# Side-chain choices in a nanobody against a DUF1330 protein

The target was a DUF1330 domain-containing protein from Bradyrhizobium jicamae.

Target sequence: MPKGYFLSEVDVANTEAYEAYRTRVLPTVEKFGGRFLVRGGQPQAIEGGGFANRVIVIEFDSPEQVMAWYNCSEYQAIVPIRHANAITRAACLIGA

Starting nanobody, numbered sequentially along the chain: EVQLVESGGGLVQAGGSLRLSCVASGITDGLYVMAWYRQPPGNERDWVATIYKDKAYYADSVKGRFTVSRDNAKNTLYLQMNSLEPEDTATYYCWDVDRYIWGQGTLVTVSS

Predicted starting complex, target first:
């Protein structure tokens, strides 16, 4: 069974407000068996450019579990803080 | 022991208003990130609103009609619900994000 991955690129607009989101995400991830593989990452472009300042990679047991976490009540309470205070894009990836 | 107790639910006609309260007991260090959810009959809980400090965030379905606020002196969270519609019928819960504690809920029924 392939793992599932949540990939996110984040450019923080309001650092103090974003911290309210950032410091509360981990318990929601752990409830669904996830673990952070990259949390910020300090991206250094090799080619193509245009990477956000922060890259997030969270591993779950399956792509279905990524979506279960993303849509869970606990995470949905805090995600509006991220949406209001950062420019983001995110995807669910199927592992190899 | 920390407990959250919601109140203020009841039967109201469409177009009416209600104010819900969520009183937190057993708290010594105040409230931080708090949220309201609702569970329509036969459905899952849906996020309604989140409040942190003086900032509030709302689901699209309630924007402009619902207002969340809090009274830190009383450790109480409020949800003012205006222009109620039958689709707002649900059990409303408060959620303490940091303590991972749900209240027991208060039923709101909106009749047409």
């Amino acid at each position: 069974m392939p793992k599932g991955y949540f990939l996110s690129e984040v450019d923080v607009a309001n650092t103090e407000a974003y911290e309210a989101y950032r410091t509360r995400v981990l318990p929601t991830v752990e409830k669904f068996g996830g673990r952070f593989l990259v949390r910020g990452g300090q991206p250094q472009a090799i080619e193509g450019g245009g990477f956000a300042n922060r890259v997030i990679v969270i591993e779950f047991d399956s792509p279905e579990q990524v979506m279960a976490w993303y849509n869970c009540s606990e995470y949905q309470a805090i995600v509006p803080i991220r949406h209001a205070n950062a420019i983001t894009r995110a995807a669910c990836l199927i592992g190899a | 022991e920390v407990q959250l107790v919601e109140s203020g639910g009841g039967l109201v006609q469409a177009g009416g208003s209600l104010r819900l309260s969520c009183v937190a007991s057993g708290i010594t260090d105040g409230l931080y990130v708090m949220a309201w959810y609702r569970q329509p009959p036969g459905n899952e809980r849906d996020w309604v609103a989140t409040i942190y400090k003086d900032k509030a965030y709302y689901a699209d379905s309630v924007k402009g009609r619902f207002t969340v606020s809090r009274d830190n002196a009383k450790n109480t969270l409020y949800l003012q619900m205006n222009s109620l519609e039958p689709e707002d019928t649900a059990t409303y819960y408060c959620w303490d994000v940091d303590r991972y504690i749900w209240g027991q809920g208060t039923l709101v029924t909106v009749s047409s």

Every structure here was modeled, and every binding outcome was predicted from those models rather than measured.

## Step 1: p.Val33Leu and p.Tyr100Leu

When p.Val33Leu and p.Tyr100Leu were made, the binder's predicted affinity climbed steeply. In CDR1, Val33 had rested against target Arg24, and the longer leucine also reached target Ile78. In CDR3, Tyr100 had lain against target Pro27 and Glu74, whereas Leu100 only grazed Glu74. Binder Tyr37 lost its packing on target Ala77, and binder Lys53 its salt bridge to target Glu16.

Better hydrophobic packing at position 33 may have outweighed those losses, though we cannot separate the two mutations. Both were carried forward in the parent sequence, the best design so far.

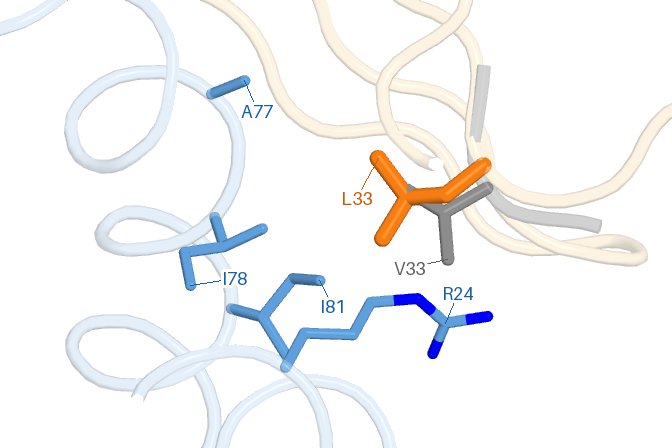
Here is p.Val33Leu, old side chain gray and new orange, with target Arg24, Ala77, Ile78 and Ile81 in blue. Throughout, dashed lines are the polar contacts of just the one model drawn; the text follows the consensus of the predictions, so the two can differ.

## Step 2: p.Val97Asp and p.Leu100Asn

The modeled complex bearing p.Val97Asp and p.Leu100Asn was likely far looser than with the parent sequence. In CDR3, Val97 had touched target Ala77 and Leu100 had skimmed target Glu74, but this variant could not be placed reliably. One plausible cost was burying aspartate's charge against a nonpolar surface.

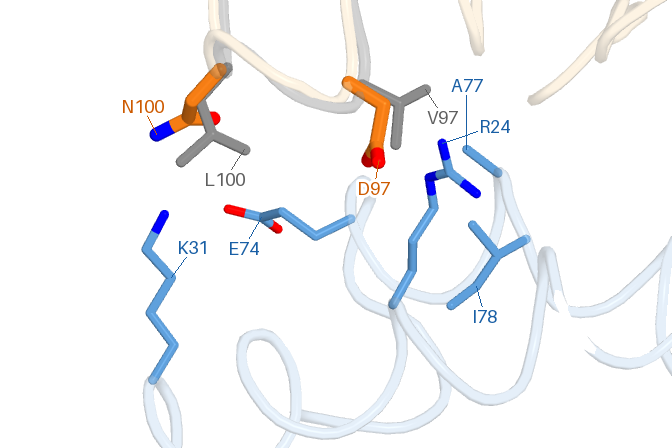
We see p.Val97Asp and p.Leu100Asn overlaid on the parent pose, with target Glu74, Ala77 and Ile78.

## Step 3: p.Tyr32Lys, p.Leu33Ile and p.Tyr57Arg

The binder was changed by p.Tyr32Lys, p.Leu33Ile and p.Tyr57Arg. What followed for predicted binding was severe impairment. Binder Tyr32 had brushed target Arg24, next to the Leu33 contact. Over in CDR2, Tyr57 had covered target Pro80, Ile81 and Ala84 and hydrogen-bonded to Asn85. No dependable pose emerged, perhaps partly because arginine replaced that ring poorly.

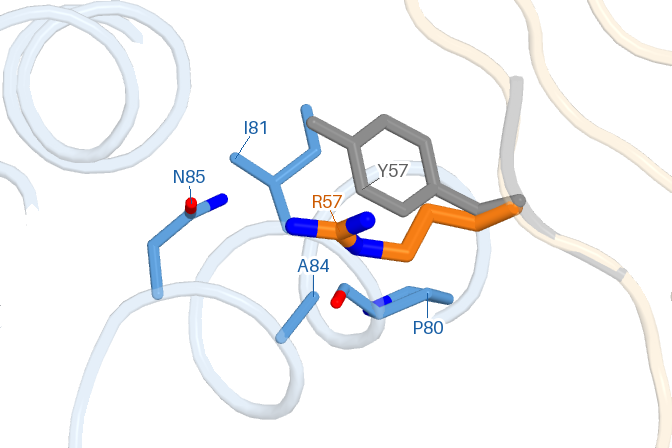
This overlay on the parent pose shows p.Tyr57Arg with target Pro80, Ile81, Ala84 and Asn85.

## Step 4: p.Tyr32Arg and p.Leu33Ile

With p.Tyr32Arg and p.Leu33Ile, predicted affinity fell. Tyrosine's light touch on target Arg24 gave way to a positive charge close beside it. Binder Ile33 kept Arg24 but lost target Ile78, although binder Tyr37 regained target Ala77. So we have two possible causes: charge repulsion, and a side chain that branched too near the backbone.

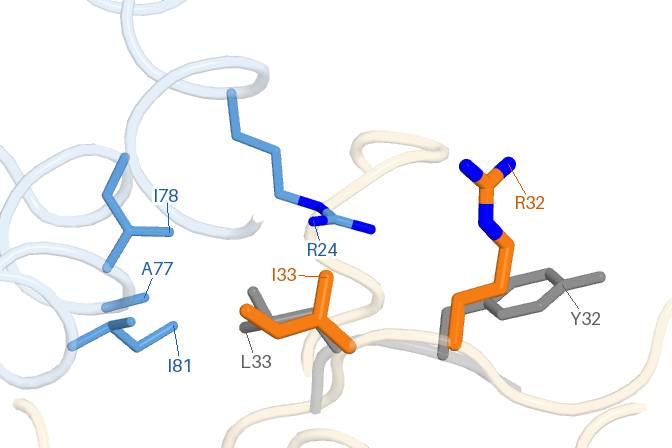
Here p.Leu33Ile and p.Tyr32Arg appear with target Arg24 and Ile78.

## Step 5: p.Tyr57Asn and p.Asp98Asn

The complex carrying p.Tyr57Asn and p.Asp98Asn was predicted to be much looser than with the parent sequence. Its geometry was uncertain, so we must reason from the old contacts. Asparagine offered less surface than Tyr57 for target Pro80 and Ile81, and it lacked the charge with which Asp98, in CDR3, had paired with target Arg24.

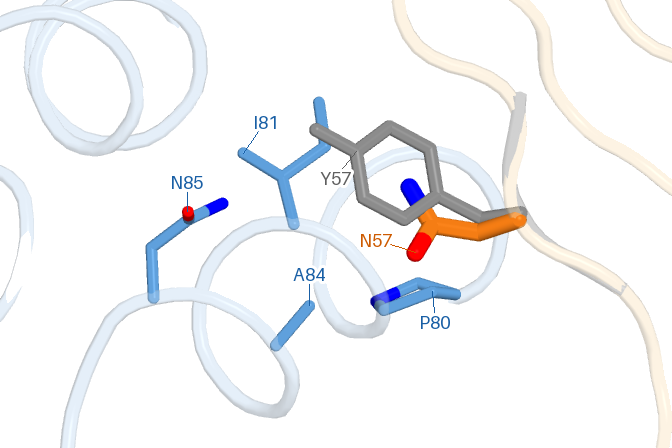
Laid onto the parent pose, p.Tyr57Asn appears with target Pro80, Ile81 and Asn85.

## Step 6: p.Thr50Arg, p.Tyr52Phe and p.Tyr57Arg

Next, CDR2 received p.Thr50Arg, p.Tyr52Phe and p.Tyr57Arg. Predicted binding suffered badly. Thr50 had hydrogen-bonded to the backbone of target Ala77, Tyr52 had leaned on target Ala20, and Tyr57 had covered the patch around target Pro80. The variant found no convincing placement, and two long, charged arginines may have suited this largely nonpolar surface poorly.

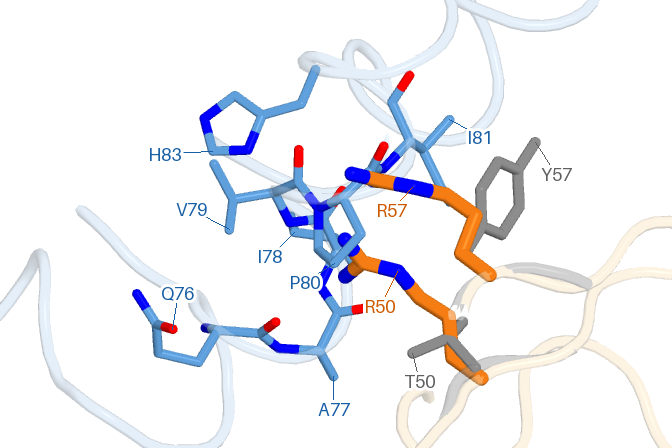
We see p.Tyr57Arg and p.Thr50Arg on the parent pose, with target Ala77, Pro80 and Ile81.

## Step 7: p.Ala35Pro, p.Thr50Ser and p.Tyr52Lys

Once p.Ala35Pro, p.Thr50Ser and p.Tyr52Lys were made, computed affinity dropped sharply, and the pose was left unresolved. Ala35, in CDR1, had hardly met target Ala77, but proline could have distorted the binder's own strand. Serine could in principle have kept threonine's hydrogen bond, while lysine put a charge where a ring had met target Ala20.

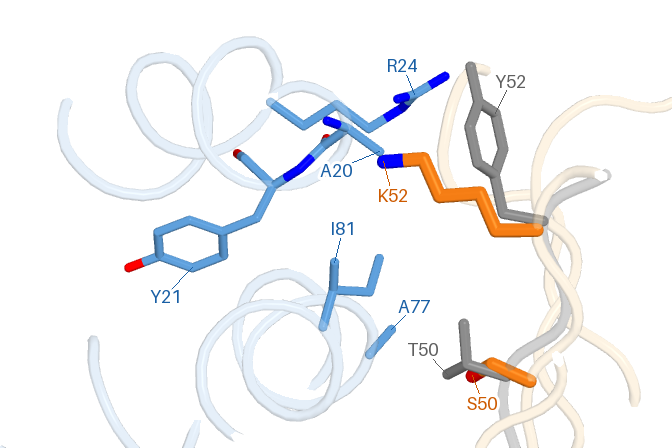
The parent pose carries p.Tyr52Lys and p.Thr50Ser here, with target Ala20, Ala77 and Ile81.

## Step 8: p.Tyr52Leu, p.Lys55Ser and p.Val97Phe

The modeled complex bearing p.Tyr52Leu, p.Lys55Ser and p.Val97Phe was likely tighter than with the parent sequence. Where Tyr52 had met target Ala20, leucine nestled among Ala17, Ala20 and Ile81. Phe97 traded valine's contact with target Ala77 for Arg24 and Ile78. Position 55, in CDR2, had no consistent contact before or after.

The binder also shifted. Its Tyr32 settled onto target Ala20 and Arg24, and its framework Trp47 reached target Gln76. Meanwhile, binder Leu33, Tyr57 and Trp102 let go of target Ile78, Ala84 and Ser73, respectively. Fuller nonpolar packing at 52 and 97 probably helped, though neither was tested alone. All three mutations joined the parent sequence.

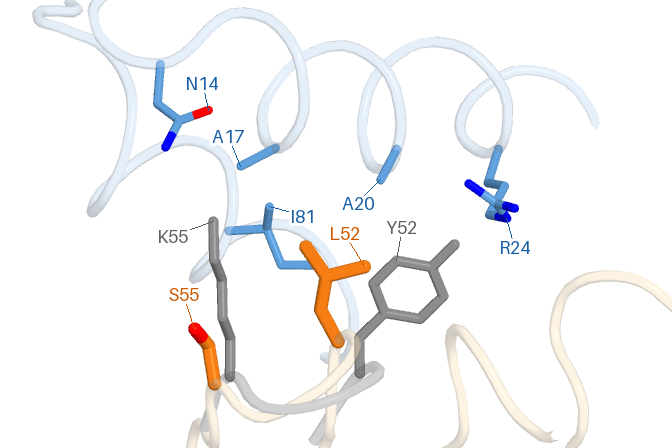
Here are p.Tyr52Leu and p.Lys55Ser with target Ala17, Ala20 and Ile81.

## Step 9: p.Tyr32Leu and p.Thr50Tyr

The new parent sequence was changed by p.Tyr32Leu and p.Thr50Tyr. A large loss of predicted binding followed, with no trustworthy pose. Leucine removed the ring that had lain on target Ala20 and Arg24, and tyrosine may have been too bulky for threonine's place against the backbone of target Ala77.

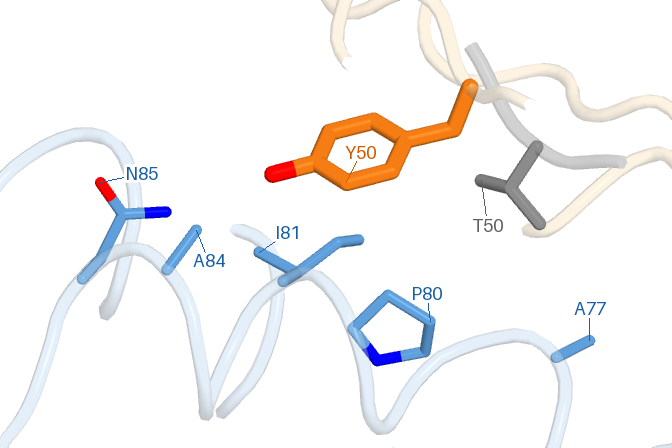
This view shows p.Thr50Tyr with target Ala77, Pro80 and Ile81.

## Step 10: p.Tyr32Trp and p.Tyr57Lys

With p.Tyr32Trp and p.Tyr57Lys, expected affinity plunged, and the new contacts could not be established. Tryptophan might have crowded target Ala20 and Arg24, while flexible lysine lacked the flat face that Tyr57 had presented to target Pro80 and Ile81.

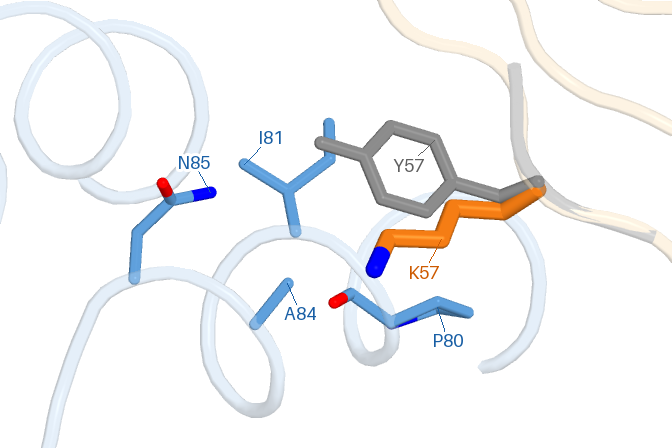
Overlaid on the parent pose, p.Tyr57Lys appears with target Pro80 and Ile81.

## Step 11: p.Thr50Val and p.Leu52Asp

The complex carrying p.Thr50Val and p.Leu52Asp was predicted to be far looser than with the parent sequence. Valine, shaped like threonine but without its hydroxyl, touched target Ala77 and lost the hydrogen bond. Asp52 gave up target Ala17 and Ile81 and scarcely reached Ala20, while binder Tyr32 came away from target Ala20 and Arg24. Both the missing bond and a charge facing a hydrophobic patch could have contributed.

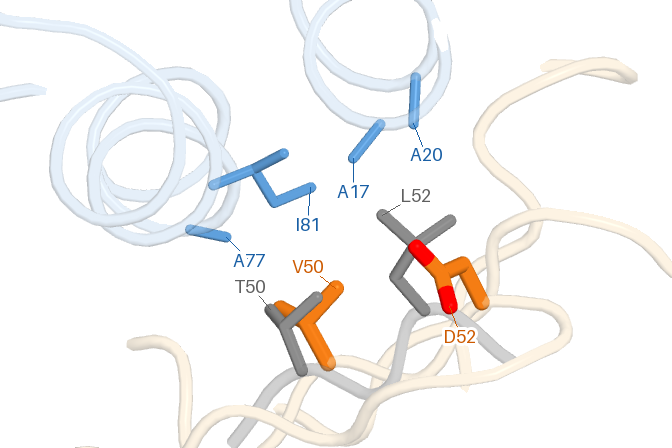
We see p.Leu52Asp and p.Thr50Val with target Ala17, Ala20, Ala77 and Ile81.

## Step 12: p.Leu52Val and p.Phe97Leu

The binder then received p.Leu52Val and p.Phe97Leu. Predicted binding weakened. Val52 retained only target Ile81, and Leu97 sat on target Ala77 instead of Arg24 and Ile78. Binder Tyr37 and Tyr57 recovered earlier contacts, but Tyr32 lost target Ala20 and Trp47 lost target Gln76. Both replacements were smaller yet still hydrophobic, which suggests that reach mattered too.

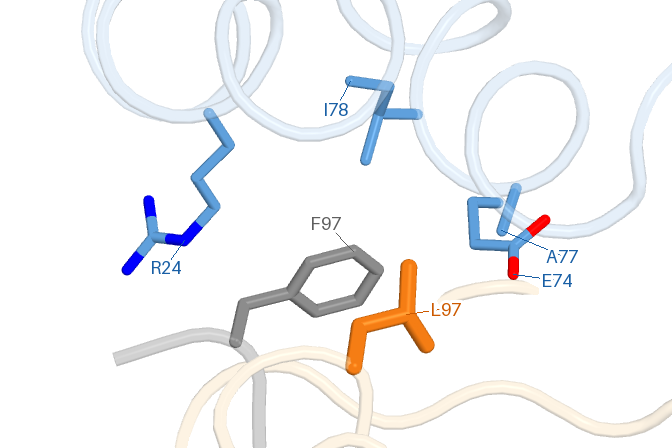
Here is p.Phe97Leu with target Arg24, Ala77 and Ile78.

## Step 13: p.Leu33Ile and p.Tyr57Ser

When p.Leu33Ile and p.Tyr57Ser were made, predicted affinity fell steeply, leaving no clear arrangement to inspect. Isoleucine reshaped a side chain that had rested on target Arg24, and serine was probably too small to cover target Pro80 and Ile81.

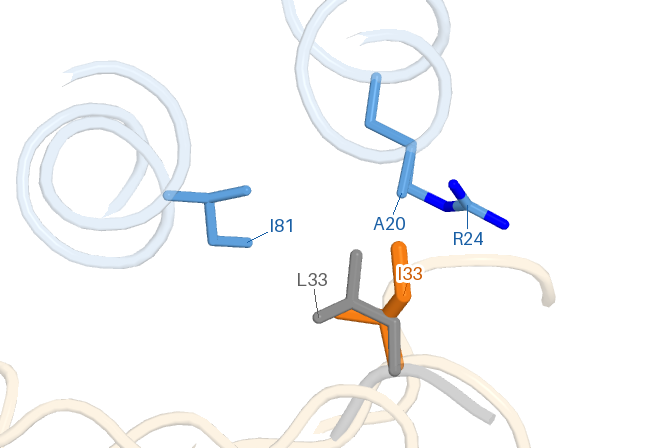
Set onto the parent pose, p.Leu33Ile appears with target Ala20, Arg24 and Ile81.

## Step 14: p.Tyr32Glu and p.Leu52Phe

The modeled complex bearing p.Tyr32Glu and p.Leu52Phe was likely looser than with the parent sequence. Glu32 formed a salt bridge with target Arg24, replacing tyrosine's packing on Ala20 and Arg24. Phe52 kept target Ala17 and Ala20 but missed Ile81. Notice that the new charge pair apparently did not repay the lost packing.

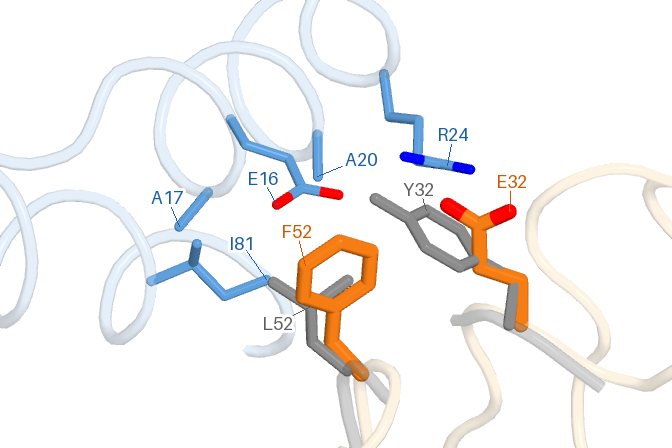
This view shows p.Leu52Phe and p.Tyr32Glu with target Ala17, Ala20, Arg24 and Ile81.

## Step 15: p.Leu33Arg and p.Phe97Tyr

The binder was changed by p.Leu33Arg and p.Phe97Tyr. What followed was heavy impairment of predicted binding, with the pose in doubt. Both original side chains had lain against target Arg24. Arginine may have repelled it, and tyrosine's hydroxyl may have been awkward to bury near target Ile78.

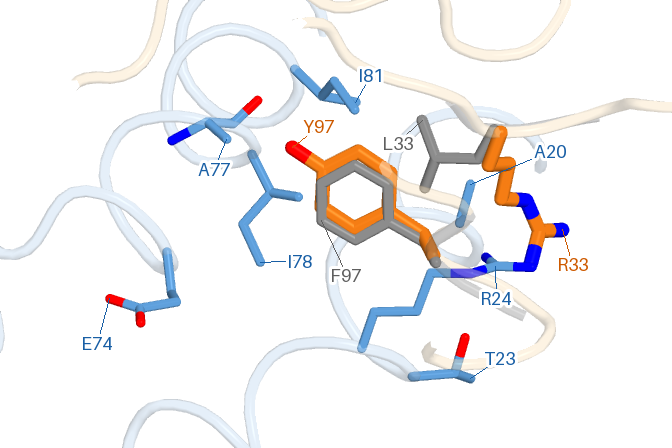
We see p.Phe97Tyr and p.Leu33Arg overlaid on the parent pose, with target Arg24 and Ile78.

## Step 16: p.Leu52Ile, p.Phe97Ile and p.Asp98Leu

With p.Leu52Ile, p.Phe97Ile and p.Asp98Leu, computed affinity dropped a long way, and no reliable complex emerged. Leu98 could not keep the salt bridge to target Arg24. The isoleucines may also have fitted less well than Leu52 around target Ala20 and Phe97 against target Ile78.

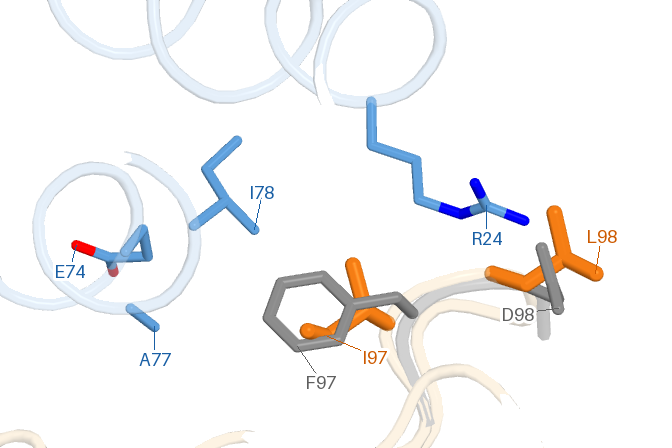
The parent pose carries p.Phe97Ile and p.Asp98Leu here, with target Arg24, Glu74 and Ile78.

## Step 17: p.Tyr32Phe, p.Thr50Val and p.Phe97His

The complex carrying p.Tyr32Phe, p.Thr50Val and p.Phe97His was predicted to be much looser than with the parent sequence. Positions 32 and 50 lost their hydroxyls, including the one bonded to target Ala77, and a smaller, more polar ring replaced the one on target Arg24 and Ile78. Without a credible pose, the contacts could not tell us which mattered.

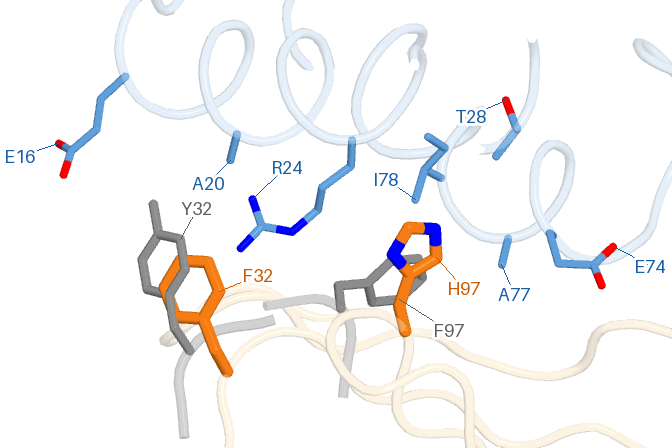
Here are p.Phe97His and p.Tyr32Phe with target Ala20, Arg24 and Ile78.

## Step 18: p.Tyr32Gln and p.Leu52Phe

The binder received p.Tyr32Gln and p.Leu52Phe. Predicted binding declined. Gln32 lost target Ala20 and only brushed Arg24, while Phe52 held Ala20 without target Ala17 or Ile81. Binder Phe97 picked up target Ala77, but that seemingly did not offset the thinner packing.

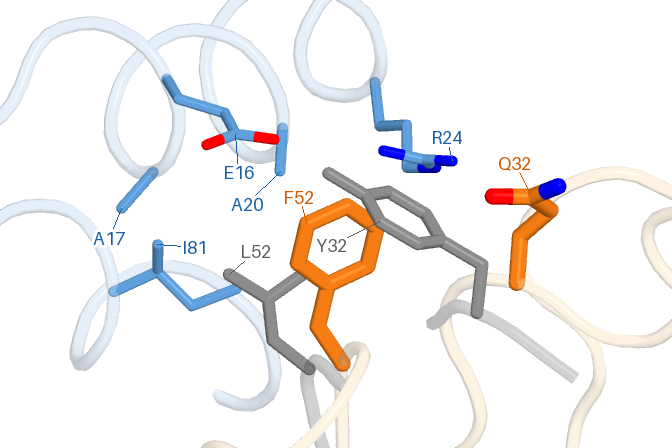
We see p.Leu52Phe and p.Tyr32Gln with target Ala17, Ala20, Arg24 and Ile81.

## Step 19: p.Thr50Met, p.Tyr57Asn and p.Asp98Phe

When p.Thr50Met, p.Tyr57Asn and p.Asp98Phe were made, predicted affinity fell sharply, and the binder could not be positioned with confidence. It had lost the hydroxyl for target Ala77, the ring for Pro80 and Ile81, and the charge for Arg24. Any of these losses could have hurt.

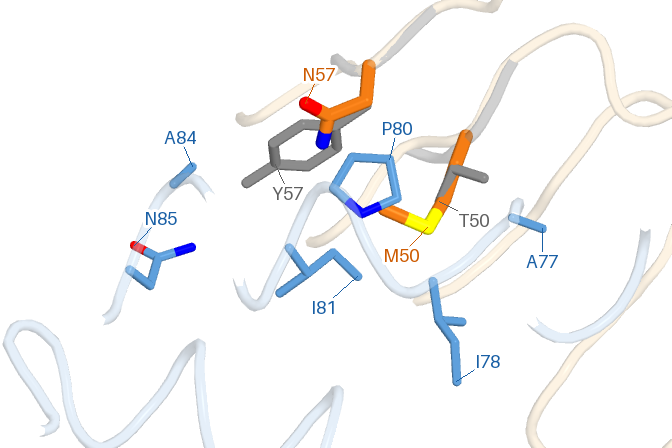
This overlay on the parent pose shows p.Thr50Met and p.Tyr57Asn with target Ala77, Pro80 and Ile81.

## What this target wanted from a binder

The best design came from step 8 and carried p.Val33Leu, p.Tyr52Leu, p.Lys55Ser, p.Val97Phe and p.Tyr100Leu. It was predicted to bind far better than the start, with moderate confidence in its modeled interface.

Final sequence: EVQLVESGGGLVQAGGSLRLSCVASGITDGLYLMAWYRQPPGNERDWVATILKDSAYYADSVKGRFTVSRDNAKNTLYLQMNSLEPEDTATYYCWDFDRLIWGQGTLVTVSS

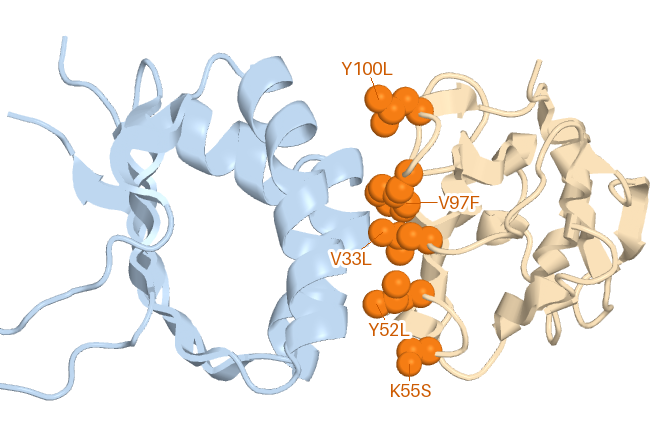
The whole final complex shows the target in pale blue, the binder in pale orange and the mutated side chains as orange spheres.

So what did the predictions favor? Mutations always came in groups, so our reading of each position is an inference. On this helical surface, the preference was for well-fitted nonpolar side chains: binder Leu52 against target Ala17, Ala20 and Ile81, and the ring of binder Tyr57 over target Pro80 and Ile81. Target Arg24 was best served by packing from binder Tyr32, Leu33 and Phe97, plus a negative charge from Asp98. Phe97 also reached target Ile78.

The favored design kept Thr50, with its small side chain and hydroxyl, bonded to the backbone of target Ala77, and its model showed Lys53 paired with target Glu16. The unmutated framework took part too, with Tyr37 and Arg45 hydrogen-bonded to target Ser73, and Trp47 on target Gln76, Ala77 and Pro80.

The predictions went against designs with positive charge at binder position 32 or 33, isoleucine at 33, or small or charged side chains at 52 or 97. They also disfavored every combination that replaced Tyr32, Thr50, Tyr57 or Asp98.